# Editing a minibinder against a tick papain-family protein

The starting design was a 64-residue minibinder that laid two helices against its target, a peptidase C1A papain C-terminal domain-containing protein from Rhipicephalinae. Every structure and outcome described here is a computed prediction, plausible but untested by experiment.

Target sequence: MLMAGFAALDQEYTEEQWEYFKLTYAVLVSDTLQQNTGAVESQHFIRTGQLVDLSEQNLIDCSQDFGNLGCEGGRADQAFEYIIQNKGVDLEELYPYAFKTMPCAFDKGAVGATLSGFHIVPQMSEEQLQIAVATVGPVAVVIDAAHDDFFQYHQGIYNNPFCSASDVNYGLLVVGYGTANGIDYWICKNSMGPDWGEHGYIRMARNKQNQCGIATSATYPEI

Starting binder sequence: MKITQDKDGDVIVKTENESPEEVLFGVFDFLMKNLPFEEGKKYLLQAAMLLRFYSPNSVLRLKK

Computed backbone of the complex, before any changes:
């Protein structure tokens, strides 16, 4: 029977279960792209007052000529360069996530944001990263997250002196910074939703010799 | 792949040659069928993070 064969997976799981799987699958394959769209969304809001939800799938499908690897992830500068040359990136609602690389289906009528450029924060400079966060807004970064204590993070200021300042492998969005009890920290948004860490955020040690490479590969877009 | 839950509530995933995607789905299936959804979510989130750094033939421990 056609009904039994083709609907089996949908019948095994509720919509809530599937949506949560999709969230975690996106983390596995595209966390860097989520931080890239987050940076663009933030700058778009700062400039226009409108918060948009931009399509990671548009970037996955259409930016491979700019060095991105589809669902394997991509660099922020390569994603931003695509948006500049393409004259936009589509809204998520009109170009939803498909959980695999698909033929490019970019639609000029669905554009949610455009970029005029992007900027690279001077490498390894937490001072320049702080200035960028304070004066521009959220900055896309890549950290060394390949440590058991990062995976077990729940709350507090993450401090791992064994993090690599150079072998970075995980995207975060730096949205702020502060000091608590004499300890400087960065406020970073993870792509794991509000149930992870401190309501979806992690505070990471700041001014601790570029710990985890927080300032190693930092970029932000310009609307 | 073999998935068990120990007496402390941790979920132990012993992998063979599965891809990270196959492991994530297998963990998802186990969790949704054996635990309440809200409890299963916490384990699945850990799995997604650990699988970023996955090697075949390994043991993943998802903490309660």
């Amino acid at each position: 029977m056609l009904m039994a064969g083709f609907a089996a997976l949908d019948q095994e799981y509720t919509e809530e279960q599937w949506e949560y799987f999709k969230l975690t699958y996106a983390v596995l394959v595209s966390d860097t792209l989520q931080q890239n769209t987050g940076a663009v969304e933030s700058q778009h809001f700062i400039r226009t007052g409108q918060l948009v939800d931009l399509s990671e799938q548009n970037l996955i499908d259409c930016s491979q000529d700019f060095g991105n690897l589809g669902c394997e992830g991509g660099r922020a500068d390569q994603a931003f360069e695509y948006i500049i040359q393409n004259k936009g990136v589509d809204l998520e609602e009109l170009y939803p996530y498909a959980f695999k690389t698909m033929p490019c289906a970019f639609d000029k009528g669905a554009v949610g944001a455009t970029l005029s450029g992007f900027h690279i924060v001077p490498q390894m400079s937490e001072e320049q990263l702080q200035i960028a966060v304070a004066t521009v807004g959220p900055v896309a970064v890549v950290i060394d997250a390949a440590h058991d204590d990062f995976f077990q993070y729940h709350q507090g200021i993450y401090n791992n002196p064994f993090c690599s300042a150079s072998d970075v492998n995980y995207g975060l969005l730096v949205v702020g910074y502060g000091t608590a009890n004499g300890i400087d920290y960065w406020i970073c948004k993870n792509s794991m939703g509000p149930d992870w860490g401190e309501h979806g955020y992690i505070r990471m040690a700041r001014n601790k010799q570029n710990q985890c490479g927080i300032a190693t590969s930092a970029t932000y877009p310009e609307i | 792949m073999k998935i068990t839950q120990d007496k402390d509530g941790d979920v132990i995933v012993k992998t063979e040659n599965e891809s990270p995607e196959e492991v994530l789905f297998g963990v998802f299936d186990f969790l949704m069928k054996n635990l309440p959804f809200e409890e299963g979510k916490k384990y699945l989130l850990q799995a997604a993070m650990l699988l970023r750094f996955y090697s075949p033939n390994s043991v993943l421990r998802l903490k309660k």

On binder helix 1, L24, F25, F28 and M32 covered a largely aromatic target surface that included Y13, W18, F21 and Y25. Helix 2 ran from F37, beside target Y20, to M49 and F53, around target F151. Binder K41 and R52 added salt bridges to target D195 and D31, respectively. Each mutant was made from the best design so far, the incumbent, and compared with it.

## Q46F

The Q46F mutant ranked lower than the starting design. The glutamine, on helix 2, had made no lasting contact with the target, and the mutant could not be placed reliably, so the contacts offered no explanation. The edit was dropped.

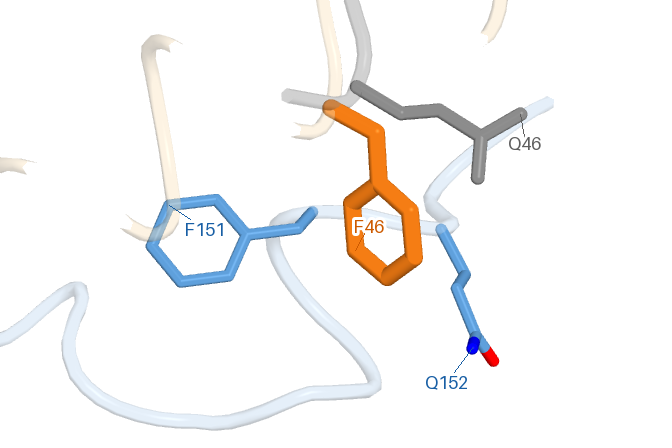
Q46F near target F151 and Q152, with the old side chain in gray, the new one in orange and target residues in blue. These views use one predicted model apiece and draw its polar contacts as dashes; the text counts only contacts that most of the models share.

## D29W and K41I

Together, D29W and K41I sharply decreased predicted affinity and were discarded. On helix 1, D29 had hydrogen-bonded to target Y13, despite the like charge of nearby target E12. On helix 2, K41 had touched target Y20 and paired with target D195. The mutant's pose was uncertain. Losing polar partners may have hurt, but neither edit could be blamed alone.

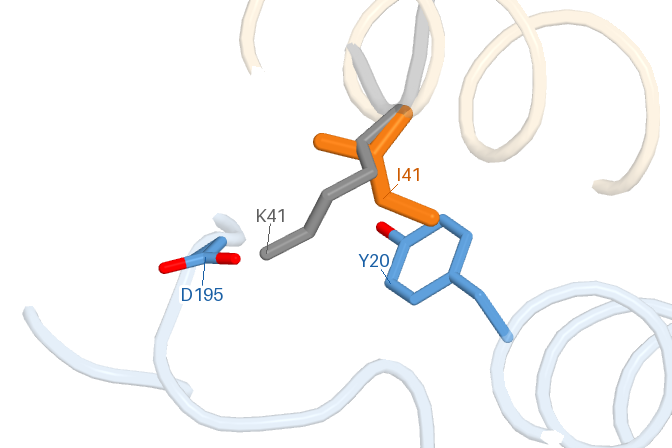
K41I beside target Y20 and D195, with the mutant laid onto the earlier design's pose.

## E21V

E21V left the ranking essentially unchanged. The helix 1 glutamate had rested against target Y25; valine kept that contact and also reached target M3. The extra nonpolar contact brought no clear benefit, and the starting design remained the incumbent.

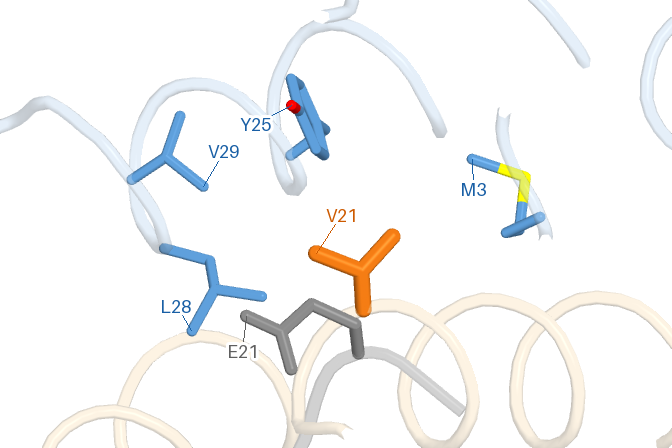
E21V with target M3, Y25, L28 and V29.

## M32H

The predicted effect of M32H was negative. Methionine on helix 1 had lain against target Y13 and Q17, while the histidine mutant had no dependable placement. A rigid, polar ring may fit this surface less well than a flexible, nonpolar chain. Methionine stayed.

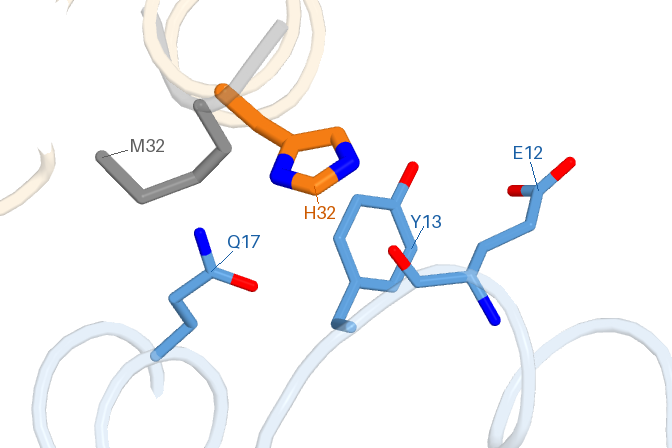
M32H near target E12, Y13 and Q17, with the mutant laid onto the earlier design's pose.

## L50R

L50R ranked higher and became the incumbent. Leucine on helix 2 had touched only target F151. Arginine preserved that contact and added a salt bridge to target D148, a likely source of the gain: its long hydrocarbon stem can lie on a ring while its charged tip reaches an acid. Elsewhere, binder L24 met target T24, and binder L44 lost target Y20.

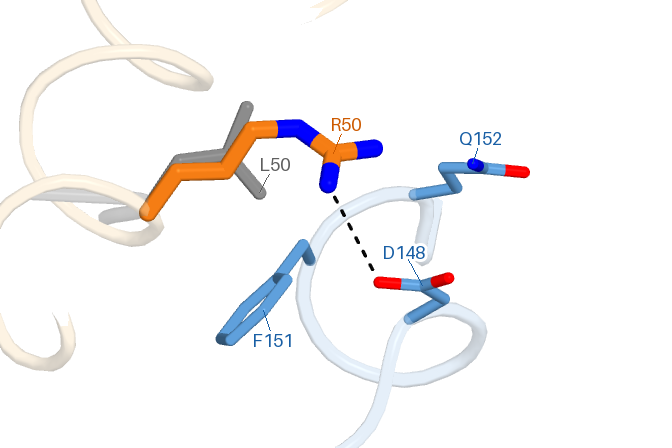
L50R with target D148, F151 and Q152.

## M32T

Predicted affinity decreased greatly with M32T, which was rejected. Threonine still touched target Y13 and Q17, and contacts elsewhere were both gained and lost, leaving the size of the drop unexplained. Since histidine also fared poorly, the position may prefer methionine's pliable, nonpolar chain to a more polar one.

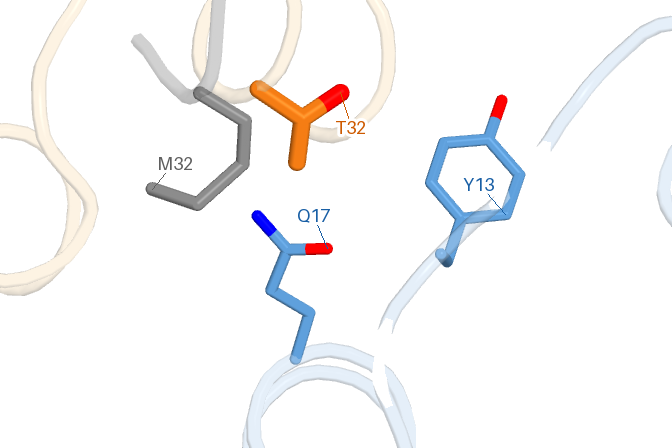
M32T beside target Y13 and Q17.

## F37H

F37H ranked far lower than the incumbent. Phenylalanine on helix 2 had nestled against target E16, Q17 and Y20; with histidine, no reliable arrangement emerged. The smaller, more polar ring probably covered this stretch of target helix less well, and phenylalanine was retained.

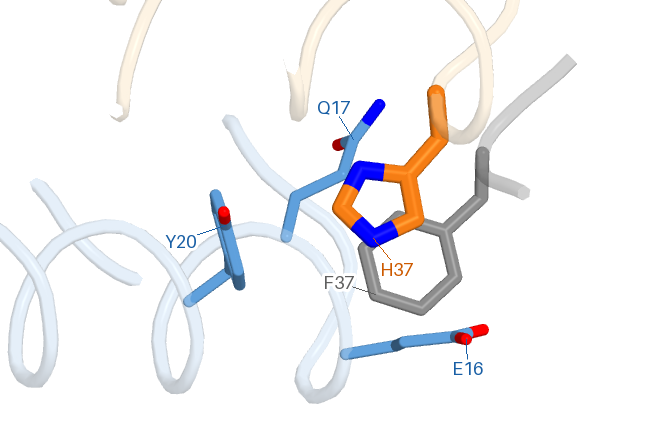
F37H with target E16, Q17 and Y20.

## E21V on the L50R background

Made again with R50 in the binder, E21V increased predicted affinity and was carried forward. Glutamate had touched target Y25 and V29 in this incumbent, whereas valine touched only Y25. Elsewhere, binder F25 gained target F6 and binder Q46 gained target F151, while binder R52 lost target Y170. The benefit may have come from a small resettling of the interface, which would fit the same edit being neutral earlier.

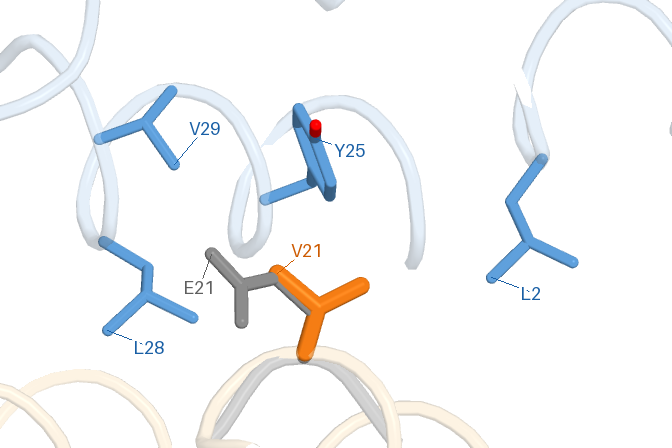
E21V among target L2, Y25, L28 and V29.

## F25D

F25D had a strongly negative predicted effect and was not kept. This helix 1 phenylalanine had sat among target F6, L9, Y13, W18 and F21, of which aspartate reached only L9. The edit probably cost twice, removing aromatic packing and placing a charge in greasy surroundings that compensate poorly for lost water.

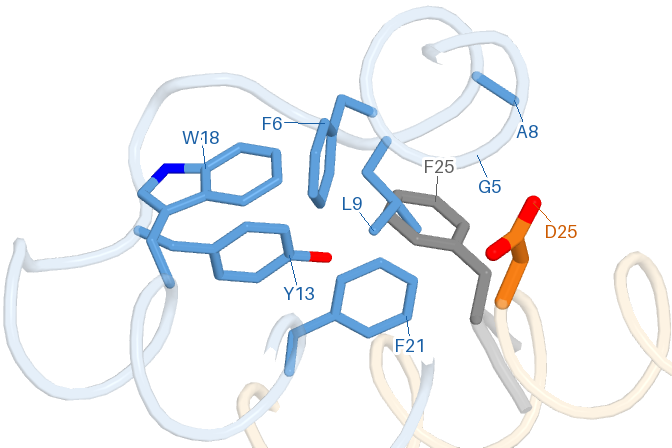
F25D with target residues including F6, L9, Y13, W18 and F21.

## M49L

The M49L mutant ranked about level with the incumbent, which stayed in place. Methionine on helix 2 had contacted target F150, F151, M192 and W196. With leucine the binder shifted, and this position met target V27, A146, F151 and Y170. Binder K41 also traded its salt bridge with target D195 for one with target D148. Similar rankings can therefore conceal different interfaces.

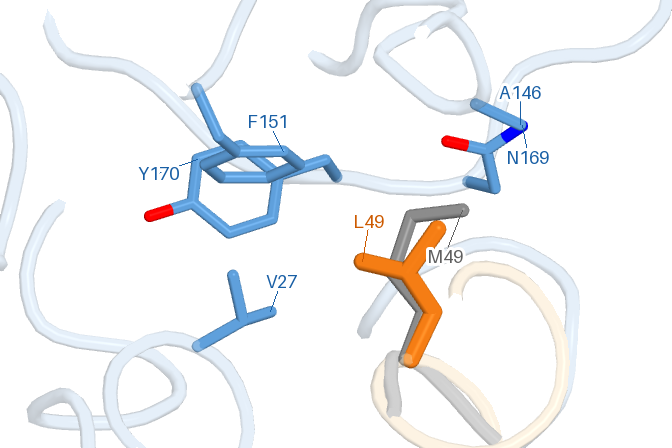
M49L near target V27, A146, F151, N169 and Y170, with the old binder laid onto the new pose.

## L45E

With L45E, predicted affinity increased, giving a new incumbent. Leucine on helix 2 had lain against target Y20, M192, D195 and W196. Glutamate kept all but D195 and added a hydrogen bond to target Y20. Nearby, binder K42 gained a hydrogen bond to the backbone of target D195, and binder M49 reached target Y170. Glutamate's methylene groups apparently supplied enough packing while its carboxylate found a polar partner.

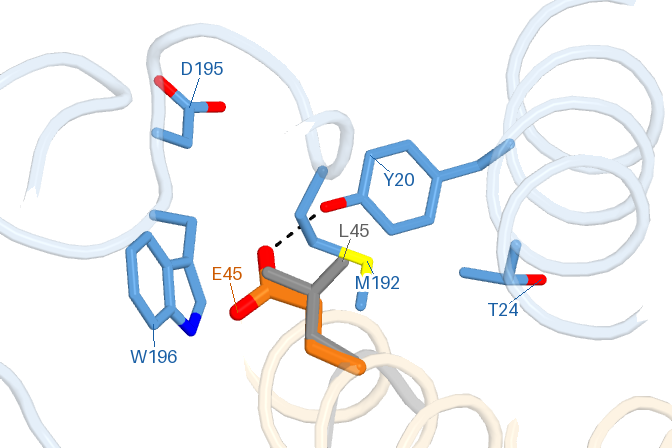
L45E with target Y20, T24, M192, D195 and W196.

## Q46F and K63R

The combined predicted effect of Q46F and K63R was positive, and both were kept. Glutamine had only grazed target F151 and Q152, whereas phenylalanine settled against them. In a binder loop, R63 kept the lysine's contact with target Q152 and formed a salt bridge to target D148, which binder R50 gave up. The backbone of binder K64 also hydrogen-bonded to target Q152. Neither edit could take sole credit, as Q46F alone had ranked lower on a different background and K63R was never isolated.

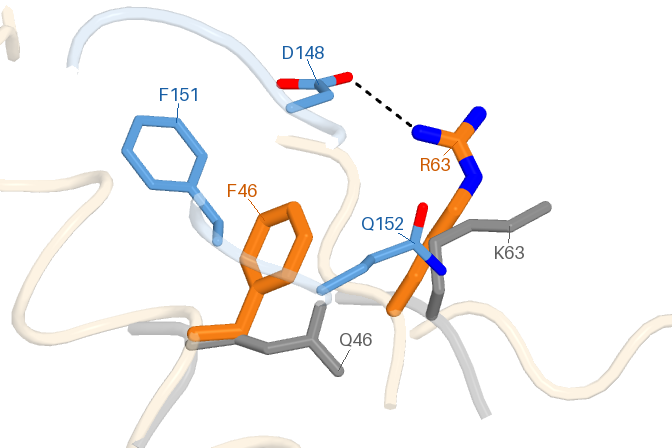
Q46F and K63R beside target D148, F151 and Q152.

## K41Y

K41Y ranked far lower and was set aside. Tyrosine maintained contact with target Y20 but lost the lysine's salt bridge to target D195. A positive charge seemed important here, a reading consistent with the earlier double mutant containing K41I.

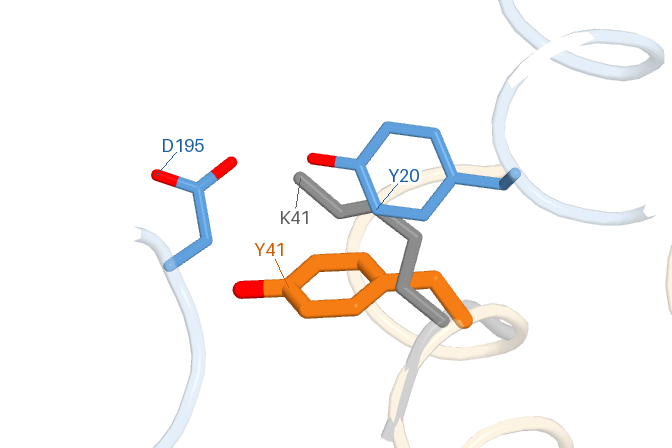
K41Y next to target Y20 and D195.

## F46Q and M49F

Combining F46Q with M49F caused a large decrease in predicted affinity, so the incumbent stood. Binder Q46 kept target F151 but lost target Q152. Binder F49 gained target A145 while losing target M192 and W196, and the hydrogen bond from binder K42 to target D195 disappeared. A stiff ring may not follow methionine's path through this site, but its effect could not be separated from the removal of binder F46.

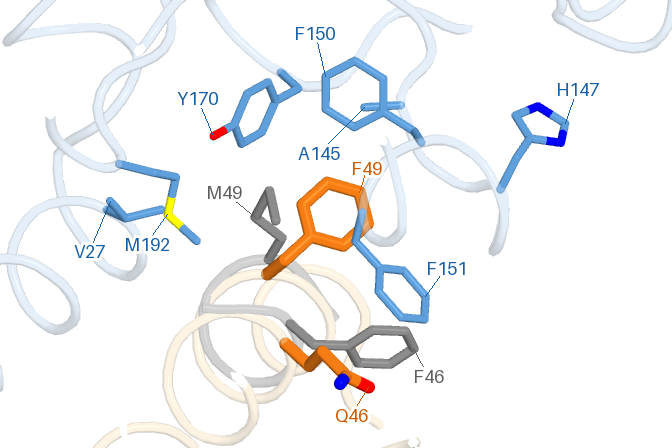
M49F and F46Q with target residues including A145, F150, F151, Y170 and M192.

## E45L

The reversion E45L ranked far lower, and glutamate was retained. Leucine still touched target Y20, M192 and W196, but the hydrogen bond to Y20 vanished, as did the one from binder K42 to target D195. This mirrored L45E and suggested that these polar links gave glutamate its advantage.

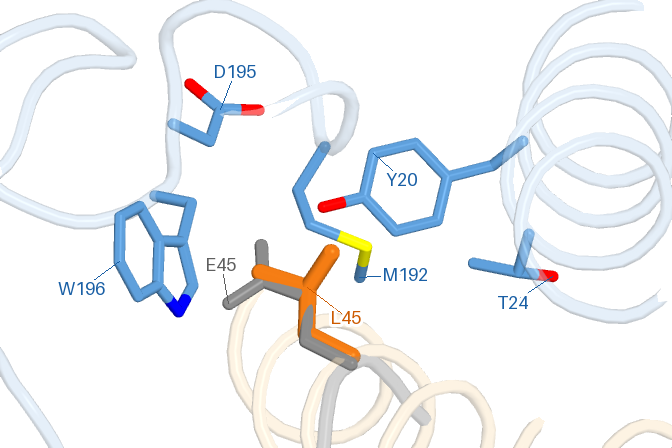
E45L with target Y20, T24, M192, D195 and W196.

## The final design

The best design carried E21V, L45E, Q46F, L50R and K63R. It ranked far higher than the start, and its interface was predicted with confidence.

Final binder sequence: MKITQDKDGDVIVKTENESPVEVLFGVFDFLMKNLPFEEGKKYLEFAAMRLRFYSPNSVLRLRK

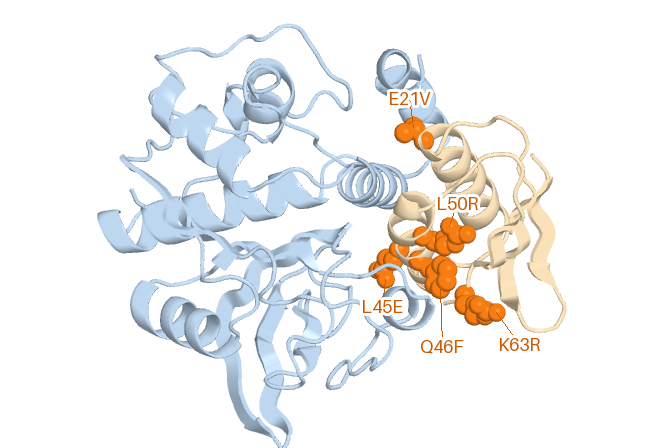
The final complex, with the target in pale blue, the binder in pale orange and side chains that differ from the start as orange spheres.

## What this target wants from a binder

The predictions favored nonpolar coverage of the target surface from L9 to L28: on the binder, an aromatic F25, a flexible M32 and a phenylalanine at 37. Polar or charged replacements at these positions all ranked lower. Valine at binder position 21 helped only on the L50R background. Binder L24, F28, R52 and F53 also lined the interface but were never edited.

Along helix 2 and the loop beyond it, the predictions favored side chains that combined packing with a polar partner: binder K41 with target D195, binder E45 with target Y20, and an arginine within reach of target D148. Around target F151, they favored binder F46 when introduced with R63, and methionine or leucine at 49. They argued against removing the charge at binder position 41, returning 45 to leucine, or pairing phenylalanine at 49 with glutamine at 46.